Client: My target is a DUF115 domain-containing protein from Actinomycetes, or possibly one domain of it: MEVNDFYWYSRQITDQLAPKISPKYRPIVLASGGAGAWDLAIPILVGALSKEDVVITTAEKDALRELMEFRREPLTYLEQIRTSD

The starting design is an antibody Fv: VH: DVQLQESGPSLVKPSQTLSLTCSVTGDSVSNGFWSWIRKFPGNRLEYMGYVDEKGLTFYNPSLKSRISITRDTSKNQYYLDLNSVTTEDTATYYCANILRFYWGQGTLVTVSA VL: DIVLTQSPATLSVTPGNSVSLSCRASQSVLNYLHWYQQKSHESPRLLIKFASTLASGIPSRFSGSGSGTDFTLSINSVETEDFGMYFCQQSYRRLVTFGGGTKLEIK

Predicted structure:
Amino acid sequence: MEVNDFYWYSRQITDQLAPKISPKYRPIVLASGGAGAWDLAIPILVGALSKEDVVITTAEKDALRELMEFRREPLTYLEQIRTSD
Amino acid sequence: DVQLQESGPSLVKPSQTLSLTCSVTGDSVSNGFWSWIRKFPGNRLEYMGYVDEKGLTFYNPSLKSRISITRDTSKNQYYLDLNSVTTEDTATYYCANILRFYWGQGTLVTVSA
Amino acid sequence: DIVLTQSPATLSVTPGNSVSLSCRASQSVLNYLHWYQQKSHESPRLLIKFASTLASGIPSRFSGSGSGTDFTLSINSVETEDFGMYFCQQSYRRLVTFGGGTKLEIK
Repeated sequence: MEVNDFYWYSRQITDQLAPKISPKYRPIVLASGGAGAWDLAIPILVGALSKEDVVITTAEKDALRELMEFRREPLTYLEQIRTSD
Repeated sequence: DVQLQESGPSLVKPSQTLSLTCSVTGDSVSNGFWSWIRKFPGNRLEYMGYVDEKGLTFYNPSLKSRISITRDTSKNQYYLDLNSVTTEDTATYYCANILRFYWGQGTLVTVSA
Repeated sequence: DIVLTQSPATLSVTPGNSVSLSCRASQSVLNYLHWYQQKSHESPRLLIKFASTLASGIPSRFSGSGSGTDFTLSINSVETEDFGMYFCQQSYRRLVTFGGGTKLEIK
């Protein structure tokens, strides 16, 4: 994964998952992404999904893991996210 | 409502540069990934590349020495330049924001002597 | 490059019957696989996004399934307006690729 792949994936997974988090977190995720600061937007999205107990698919969780690992972010909150499949 | 509209010549001679404009309304070309895609006779679709929100480009390697995608944020437009065209470049050209699933209506460009 | 192989190339069906169209990717694309319909002289119309999510305004007789490398578009009880070309498209990599298409035609 190259850095431009990171931006490409980050926009897609954020567009897919941001509607599932509450107005408490959604504006800051979208603003960070809109500013191109995906290195901020993705950890905030993962944290929000975990804290709000949002259920996602295994494919969505795997996509987030790939992004977090590319950035060498801790996976603690990510691994707490429950999957529907 | 987001609309993308292609404009430019419908006929280009071989060896010339094919130049197209995409006019965008309802969204800003400063946001996201703005693409060109073409459909050849016989229904094969080819992704040509994009310009992104930072003004950076990505090009299909099959085209990279011939293609340029640029934007003008003040006009809310982005552009395709394809150099040194041949008859094999005859296609319907679409502008698109592929990640948001927006497509223009397409414009047929014929490359012919 | 991620190659998307669609089969069959042509599918002849009597209206009212159901069909399935296949798209196979040369490597995993997770769920970043989308389905379009394109009729003559029109731009592509999104049917299914992210493998299985029905796009807004698309009739429920369309459905999508699969993940990874094998994907299916299903049309329950084909209507006359459904005839045309169907393409799969992956957005997993920046070099977006399309399948070769399946032509759905009247039997």

How does it sit?

Consultant: It centres on a target helix, where Trp8 meets VH Phe33, Tyr50 and Leu99 and VL Arg94 and Val96, numbering each chain sequentially. VL Ser91 hydrogen-bonds to target Trp8 and Gln12. Salt bridges join VH Glu53 to target Arg11, VH Arg100 to target Asp15, and VL Arg94 to target Glu2 and Asp5. Every structure and binding effect here is computed, not measured.

Client: What do VH Ile98Ser, VH Leu99Phe and VL Tyr92Val do in round one?

Consultant: Computed binding goes down. VH Ser98 gains contact with target Trp8 and VH Phe99 reaches target Arg11, but VL Val92 loses the tyrosine's hydrogen bonds to target Tyr9 and Glu66, which may outweigh those gains. The start remains our baseline.

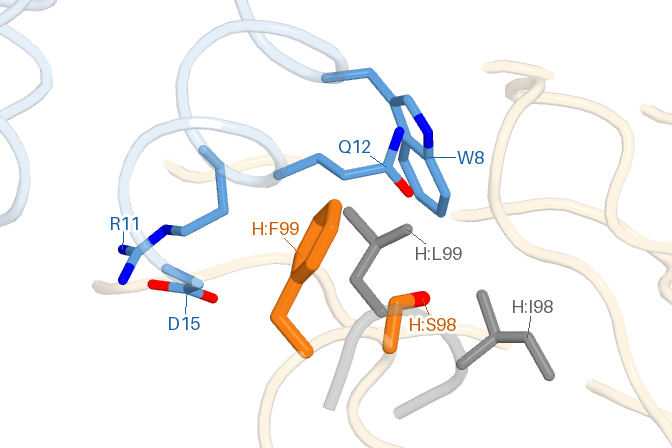
VH Leu99Phe and Ile98Ser by target Trp8, Arg11 and Gln12, with old side chains gray, new ones orange and target residues blue. Throughout, dashed lines are the polar contacts of just the one model drawn; the description keeps to bonds found in a majority of the models.

Client: And VL Tyr32Phe with VL Phe50Ser?

Consultant: The pair is predicted to be harmless, without benefit. VL Phe32 still rests against target Gln12 and adds Ala63, while VL Ser50 exchanges packing for a hydrogen bond at target Gln16. The baseline stays.

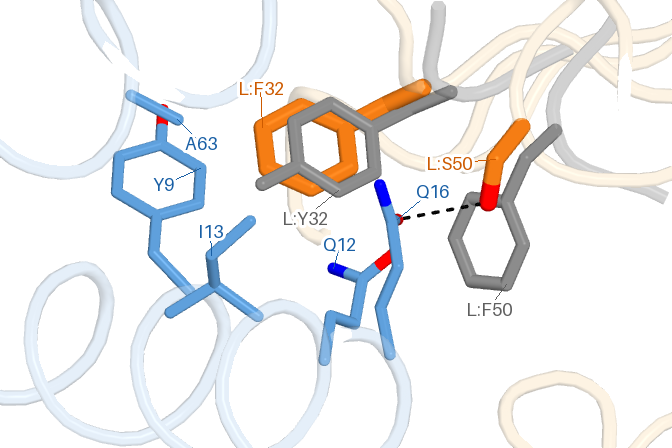
VL Tyr32Phe and Phe50Ser near target Gln12, Gln16 and Ala63.

Client: Round three combines VH Asn31Ser, Lys54Gly and Ile98Val.

Consultant: These are expected to help, and all enter the baseline. VH Ser31 gains a hydrogen bond to target Arg11, and VH Val98 settles against target Trp8. VH Gly54 gives up target Tyr7 and Gly36, but removing a positive charge near target Arg11 may compensate. No single mutation can take the credit.

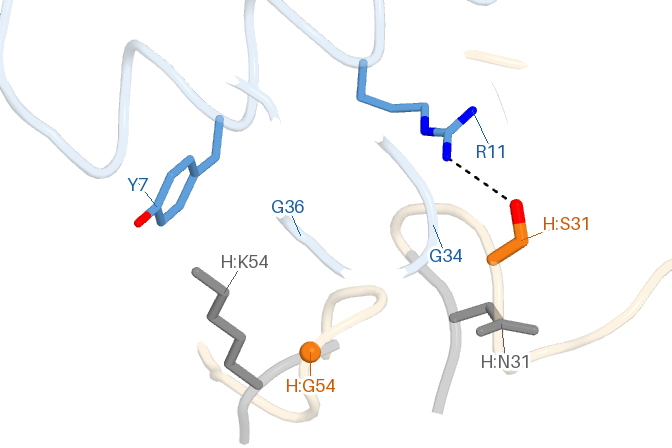
VH Lys54Gly and Asn31Ser with target Tyr7, Arg11 and Gly36.

Client: What about VH Phe33Trp and VL Asn31His?

Consultant: They are predicted to be harmful, so neither stays. VH Trp33 touches the same target residues as before and VL His31 leans on target Ala59, but VH Val98 loses target Trp8. Perhaps the larger ring crowds that cluster.

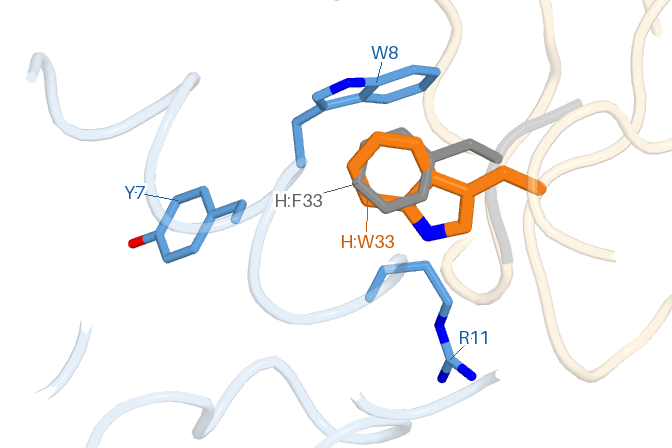
VH Phe33Trp beside target Tyr7, Trp8 and Arg11.

Client: Round five has VH Thr57Ile, VL Tyr32Phe and VL Tyr92Phe.

Consultant: Computed binding falls, and the baseline holds. VH position 57 makes no lasting contact either way. VL Phe32 trades target Tyr9 for Ala63, VL Phe92 keeps target Tyr9, and VH Val98 again slips off target Trp8. The culprit is unclear.

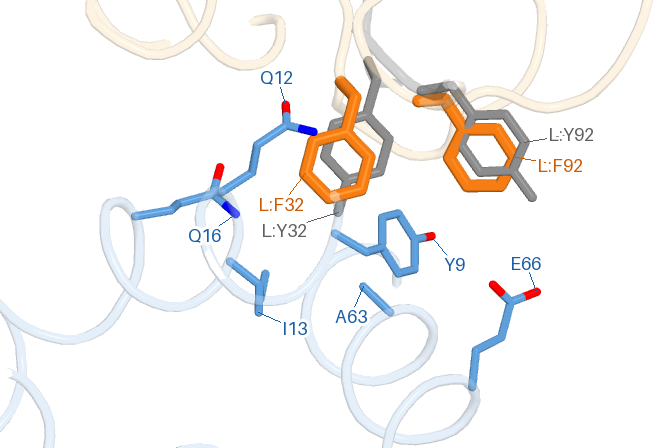
VL Tyr32Phe and Tyr92Phe near target Tyr9, Gln12 and Ala63.

Client: How do VH Tyr50Pro and VH Arg100Pro fare?

Consultant: Computed binding goes up, and both are carried forward. Neither proline holds a steady contact, so the tyrosine's packing on target Trp8 is lost. However, VH Arg100 pairs with target Asp15 only while sitting near target Arg11, a like charge. With it gone, VL Lys49 takes over that salt bridge, plausibly keeping the attraction without the repulsion.

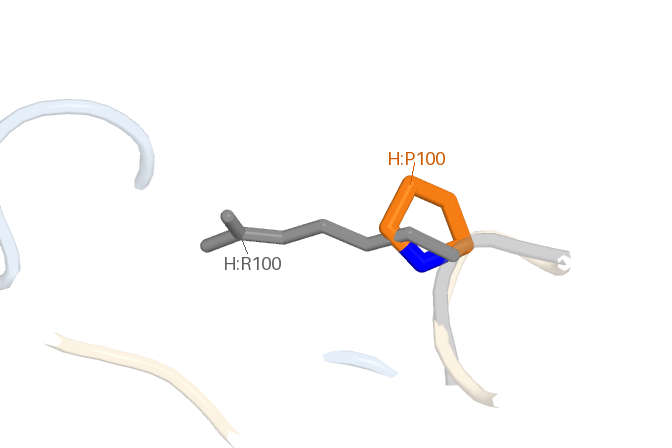
VH Arg100Pro, with the old binder laid onto the new pose.

Client: Round seven tries VH Pro50Tyr, VL Ser91Thr and VL Tyr92Phe.

Consultant: That set is expected to hurt and is dropped. VH Tyr50 regains target Trp8, VL Thr91 keeps the serine's hydrogen bonds, and VL Phe92 retains a backbone bond to target Tyr9. These contacts don't explain the decline.

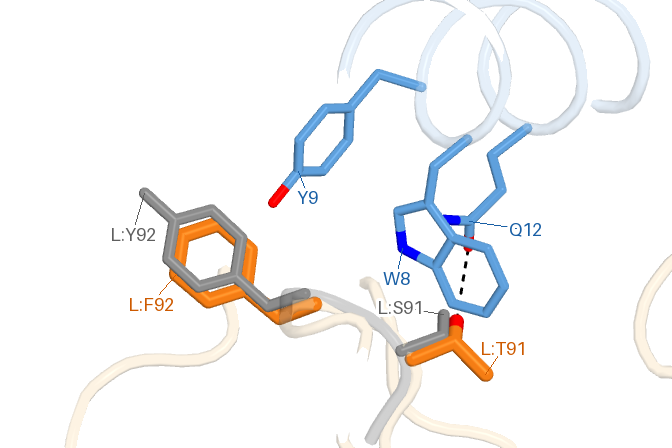
VL Ser91Thr and Tyr92Phe with target Trp8, Tyr9 and Gln12.

Client: Suppose VH Pro50Tyr and VL Ser91Thr come with VH Pro100Ser instead?

Consultant: Computed binding goes down sharply, leaving the baseline unchanged. The first two behave much as before, and VH Ser100 hydrogen-bonds to target Arg11. But VL Lys49 and Phe50 both lose target Asp15, which may cost more than the new bond returns.

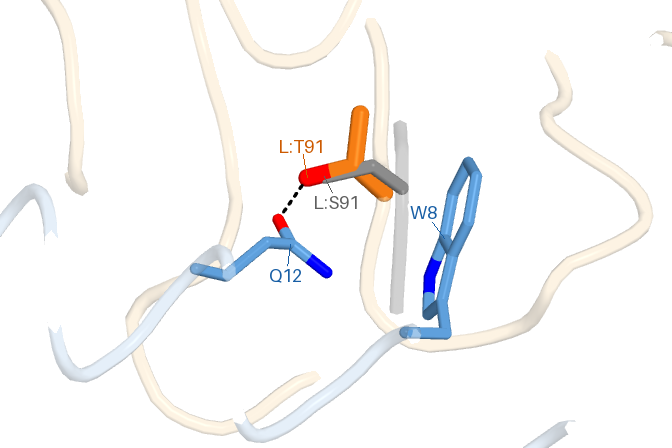
VL Ser91Thr beside target Trp8 and Gln12.

Client: Round nine pairs VH Pro100Arg with VL Asn31Arg.

Consultant: This is predicted to be very harmful and is discarded. The pose shifts, and VH Arg100 again lies near target Arg11, replacing VL Lys49 at target Asp15. VL Arg31 swaps a hydrogen bond to target Gln16 for contact with Ala59. Renewed repulsion is a plausible contributor.

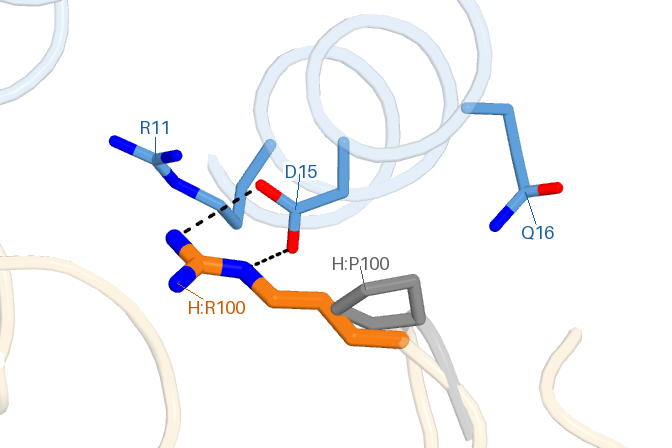
VH Pro100Arg near target Arg11, Asp15 and Gln16, with the old binder laid onto the new pose.

Client: What of VL Tyr32Phe and Tyr92Phe by themselves?

Consultant: They are expected to hurt badly, so both tyrosines stay. The new rings pack against target Tyr9, yet VL Asn31 loses its bond to target Gln16, and VL Lys49 its bridge to target Asp15. The hydroxyls may help seat VL indirectly.

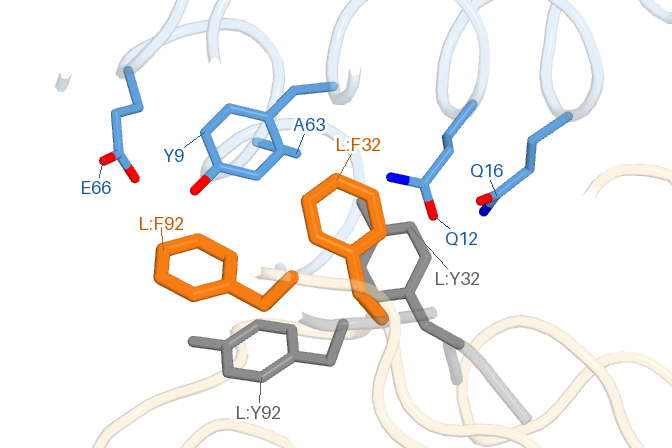
VL Tyr32Phe and Tyr92Phe amid target Tyr9, Gln12, Gln16 and Glu66.

Client: Round eleven brings VH Pro50Tyr and VH Asp52Ala.

Consultant: Together they are predicted to be helpful, making a new baseline. Unlike proline, VH Tyr50 packs against target Trp8 and hydrogen-bonds to Asn4, while VH Leu56 gains target Val3 and Asn4. VH position 52 has no stable contact before or after, though losing its charge might let the loop settle. This suggests the tyrosine alone isn't to blame in rounds seven and eight.

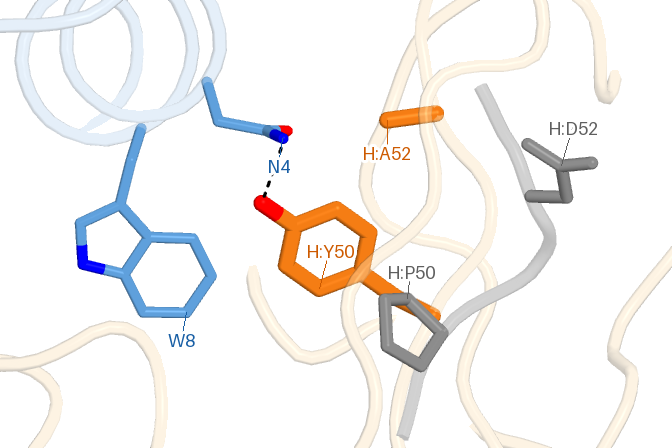
VH Pro50Tyr and Asp52Ala with target Asn4 and Trp8.

Client: And VL Tyr32Asp, Ser91Asn and Arg94Ser?

Consultant: Computed binding drops steeply, and the baseline stands. No reliable pose emerges, so the new contacts are unknown. The replaced residues supply packing on target Tyr9, hydrogen bonds to Gln12 and salt bridges to Glu2 and Asp5, all put at risk together.

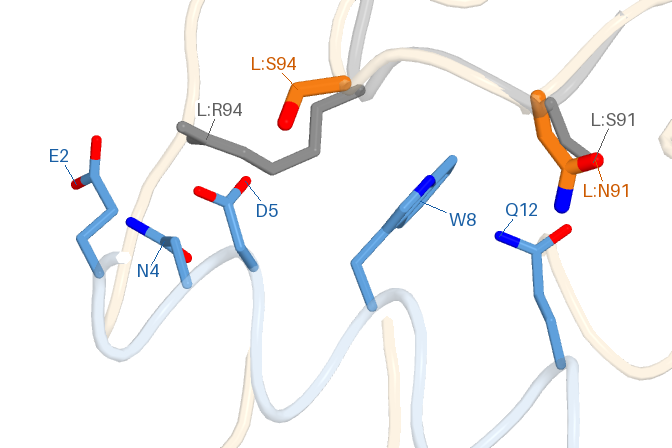
VL Arg94Ser and Ser91Asn, laid onto the earlier pose, near target Glu2, Asp5, Trp8 and Gln12.

Client: Round thirteen uses VL Tyr32Leu, Arg94Ser and Val96Thr.

Consultant: These are predicted to be strongly harmful, and none is kept. VL Leu32 preserves the tyrosine's contacts, but VL Ser94 offers only hydrogen bonds in place of salt bridges, and VL Thr96 scarcely reaches target Trp8. Weaker charge pairing and nonpolar cover probably both matter.

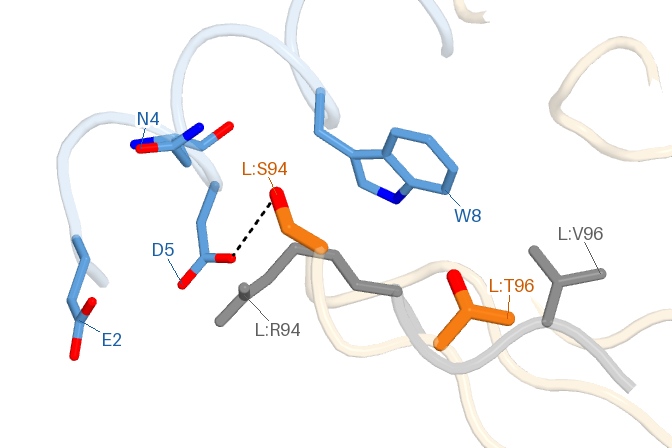
VL Arg94Ser and Val96Thr by target Glu2, Asn4, Asp5 and Trp8.

Client: How about VH Pro100Asn with VL Tyr32Leu?

Consultant: Computed binding goes far down, so the baseline remains. VL Leu32 again keeps its partners. VH Asn100 hydrogen-bonds to target Arg11, where the baseline's proline now packs, but VH Ser31 and Phe33 lose that arginine. One new bond seems to disturb several existing contacts.

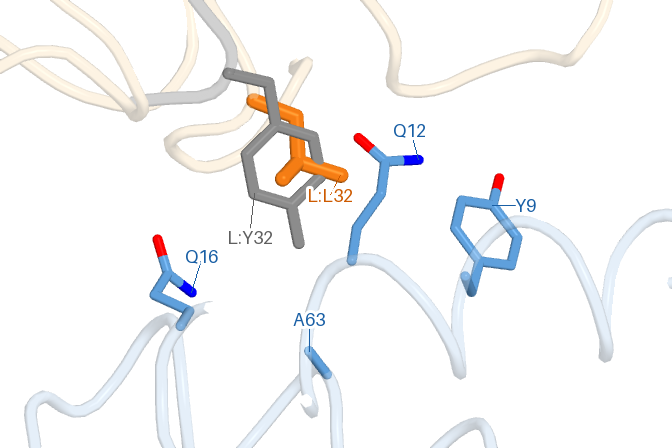
VL Tyr32Leu beside target Tyr9 and Gln12.

Client: Round fifteen is VH Leu56Asp with VL Val96Leu.

Consultant: That pair is expected to hurt considerably and is set aside. VL Leu96 still meets target Trp8, but VH Asp56 largely loses the leucine's packing on target Val3, Asn4 and Tyr7. Neighbouring hydrogen bonds vanish too. A short, charged side chain probably suits this patch poorly.

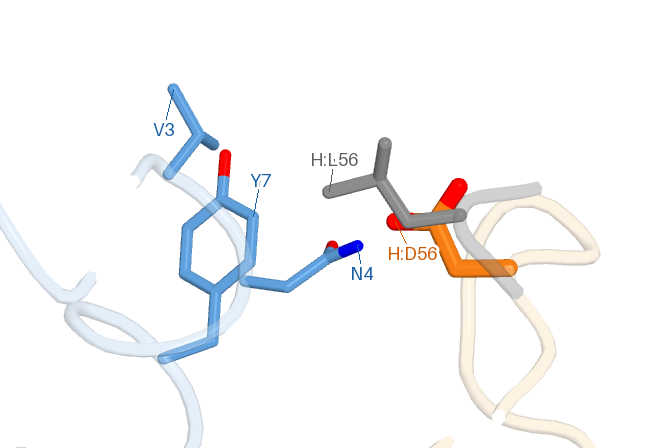
VH Leu56Asp with target Val3, Asn4 and Tyr7.

Client: And VH Leu56Trp with VL Asn31His?

Consultant: A large fall in computed binding rules them out. VL His31 keeps the bond to target Gln16, but VH Trp56 retains only target Tyr7. VH Tyr50 loses its bond to target Asn4, and VH Leu99 leaves target Trp8. Tryptophan may be too bulky here.

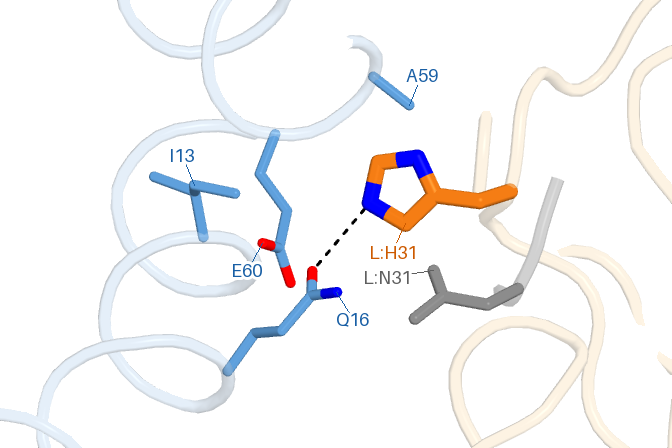
VL Asn31His near target Gln16 and Ala59.

Client: Which design is best overall?

Consultant: The round eleven baseline, predicted to bind far better than the start. It carries VH Asn31Ser, Asp52Ala, Lys54Gly, Ile98Val and Arg100Pro, with VH Tyr50 restored and VL unchanged: VH: DVQLQESGPSLVKPSQTLSLTCSVTGDSVSSGFWSWIRKFPGNRLEYMGYVAEGGLTFYNPSLKSRISITRDTSKNQYYLDLNSVTTEDTATYYCANVLPFYWGQGTLVTVSA VL: DIVLTQSPATLSVTPGNSVSLSCRASQSVLNYLHWYQQKSHESPRLLIKFASTLASGIPSRFSGSGSGTDFTLSINSVETEDFGMYFCQQSYRRLVTFGGGTKLEIK

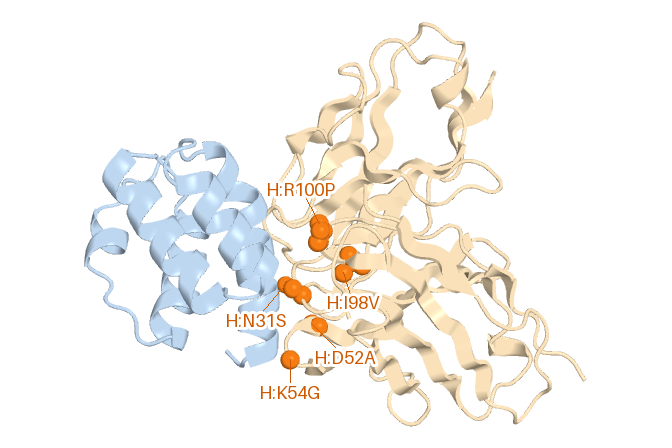
The final complex, target pale blue and binder pale orange, with side chains that differ from the start as orange spheres.

Client: So what does this target want from a binder?

Consultant: Because the mutations come in groups, individual preferences are inferences. The predictions favor aromatic and nonpolar side chains around target Trp8: VH Phe33, Tyr50, Val98 and Leu99, plus VL Val96. They also favor a medium hydrophobic residue at VH 56, small ones at VH 52 and 54, and tyrosines at VL 32 and 92.

Around that core they favor matched polar partners: VH Ser31 and Glu53 for target Arg11, VL Ser91 for target Gln12, VL Asn31 for target Gln16, VL Lys49 for target Asp15, and VL Arg94 for target Glu2 and Asp5. They argue against positive or polar replacements for VH Pro100, tryptophan at VH 33 or 56, aspartate at VH 56, and removing the charge at VL 94.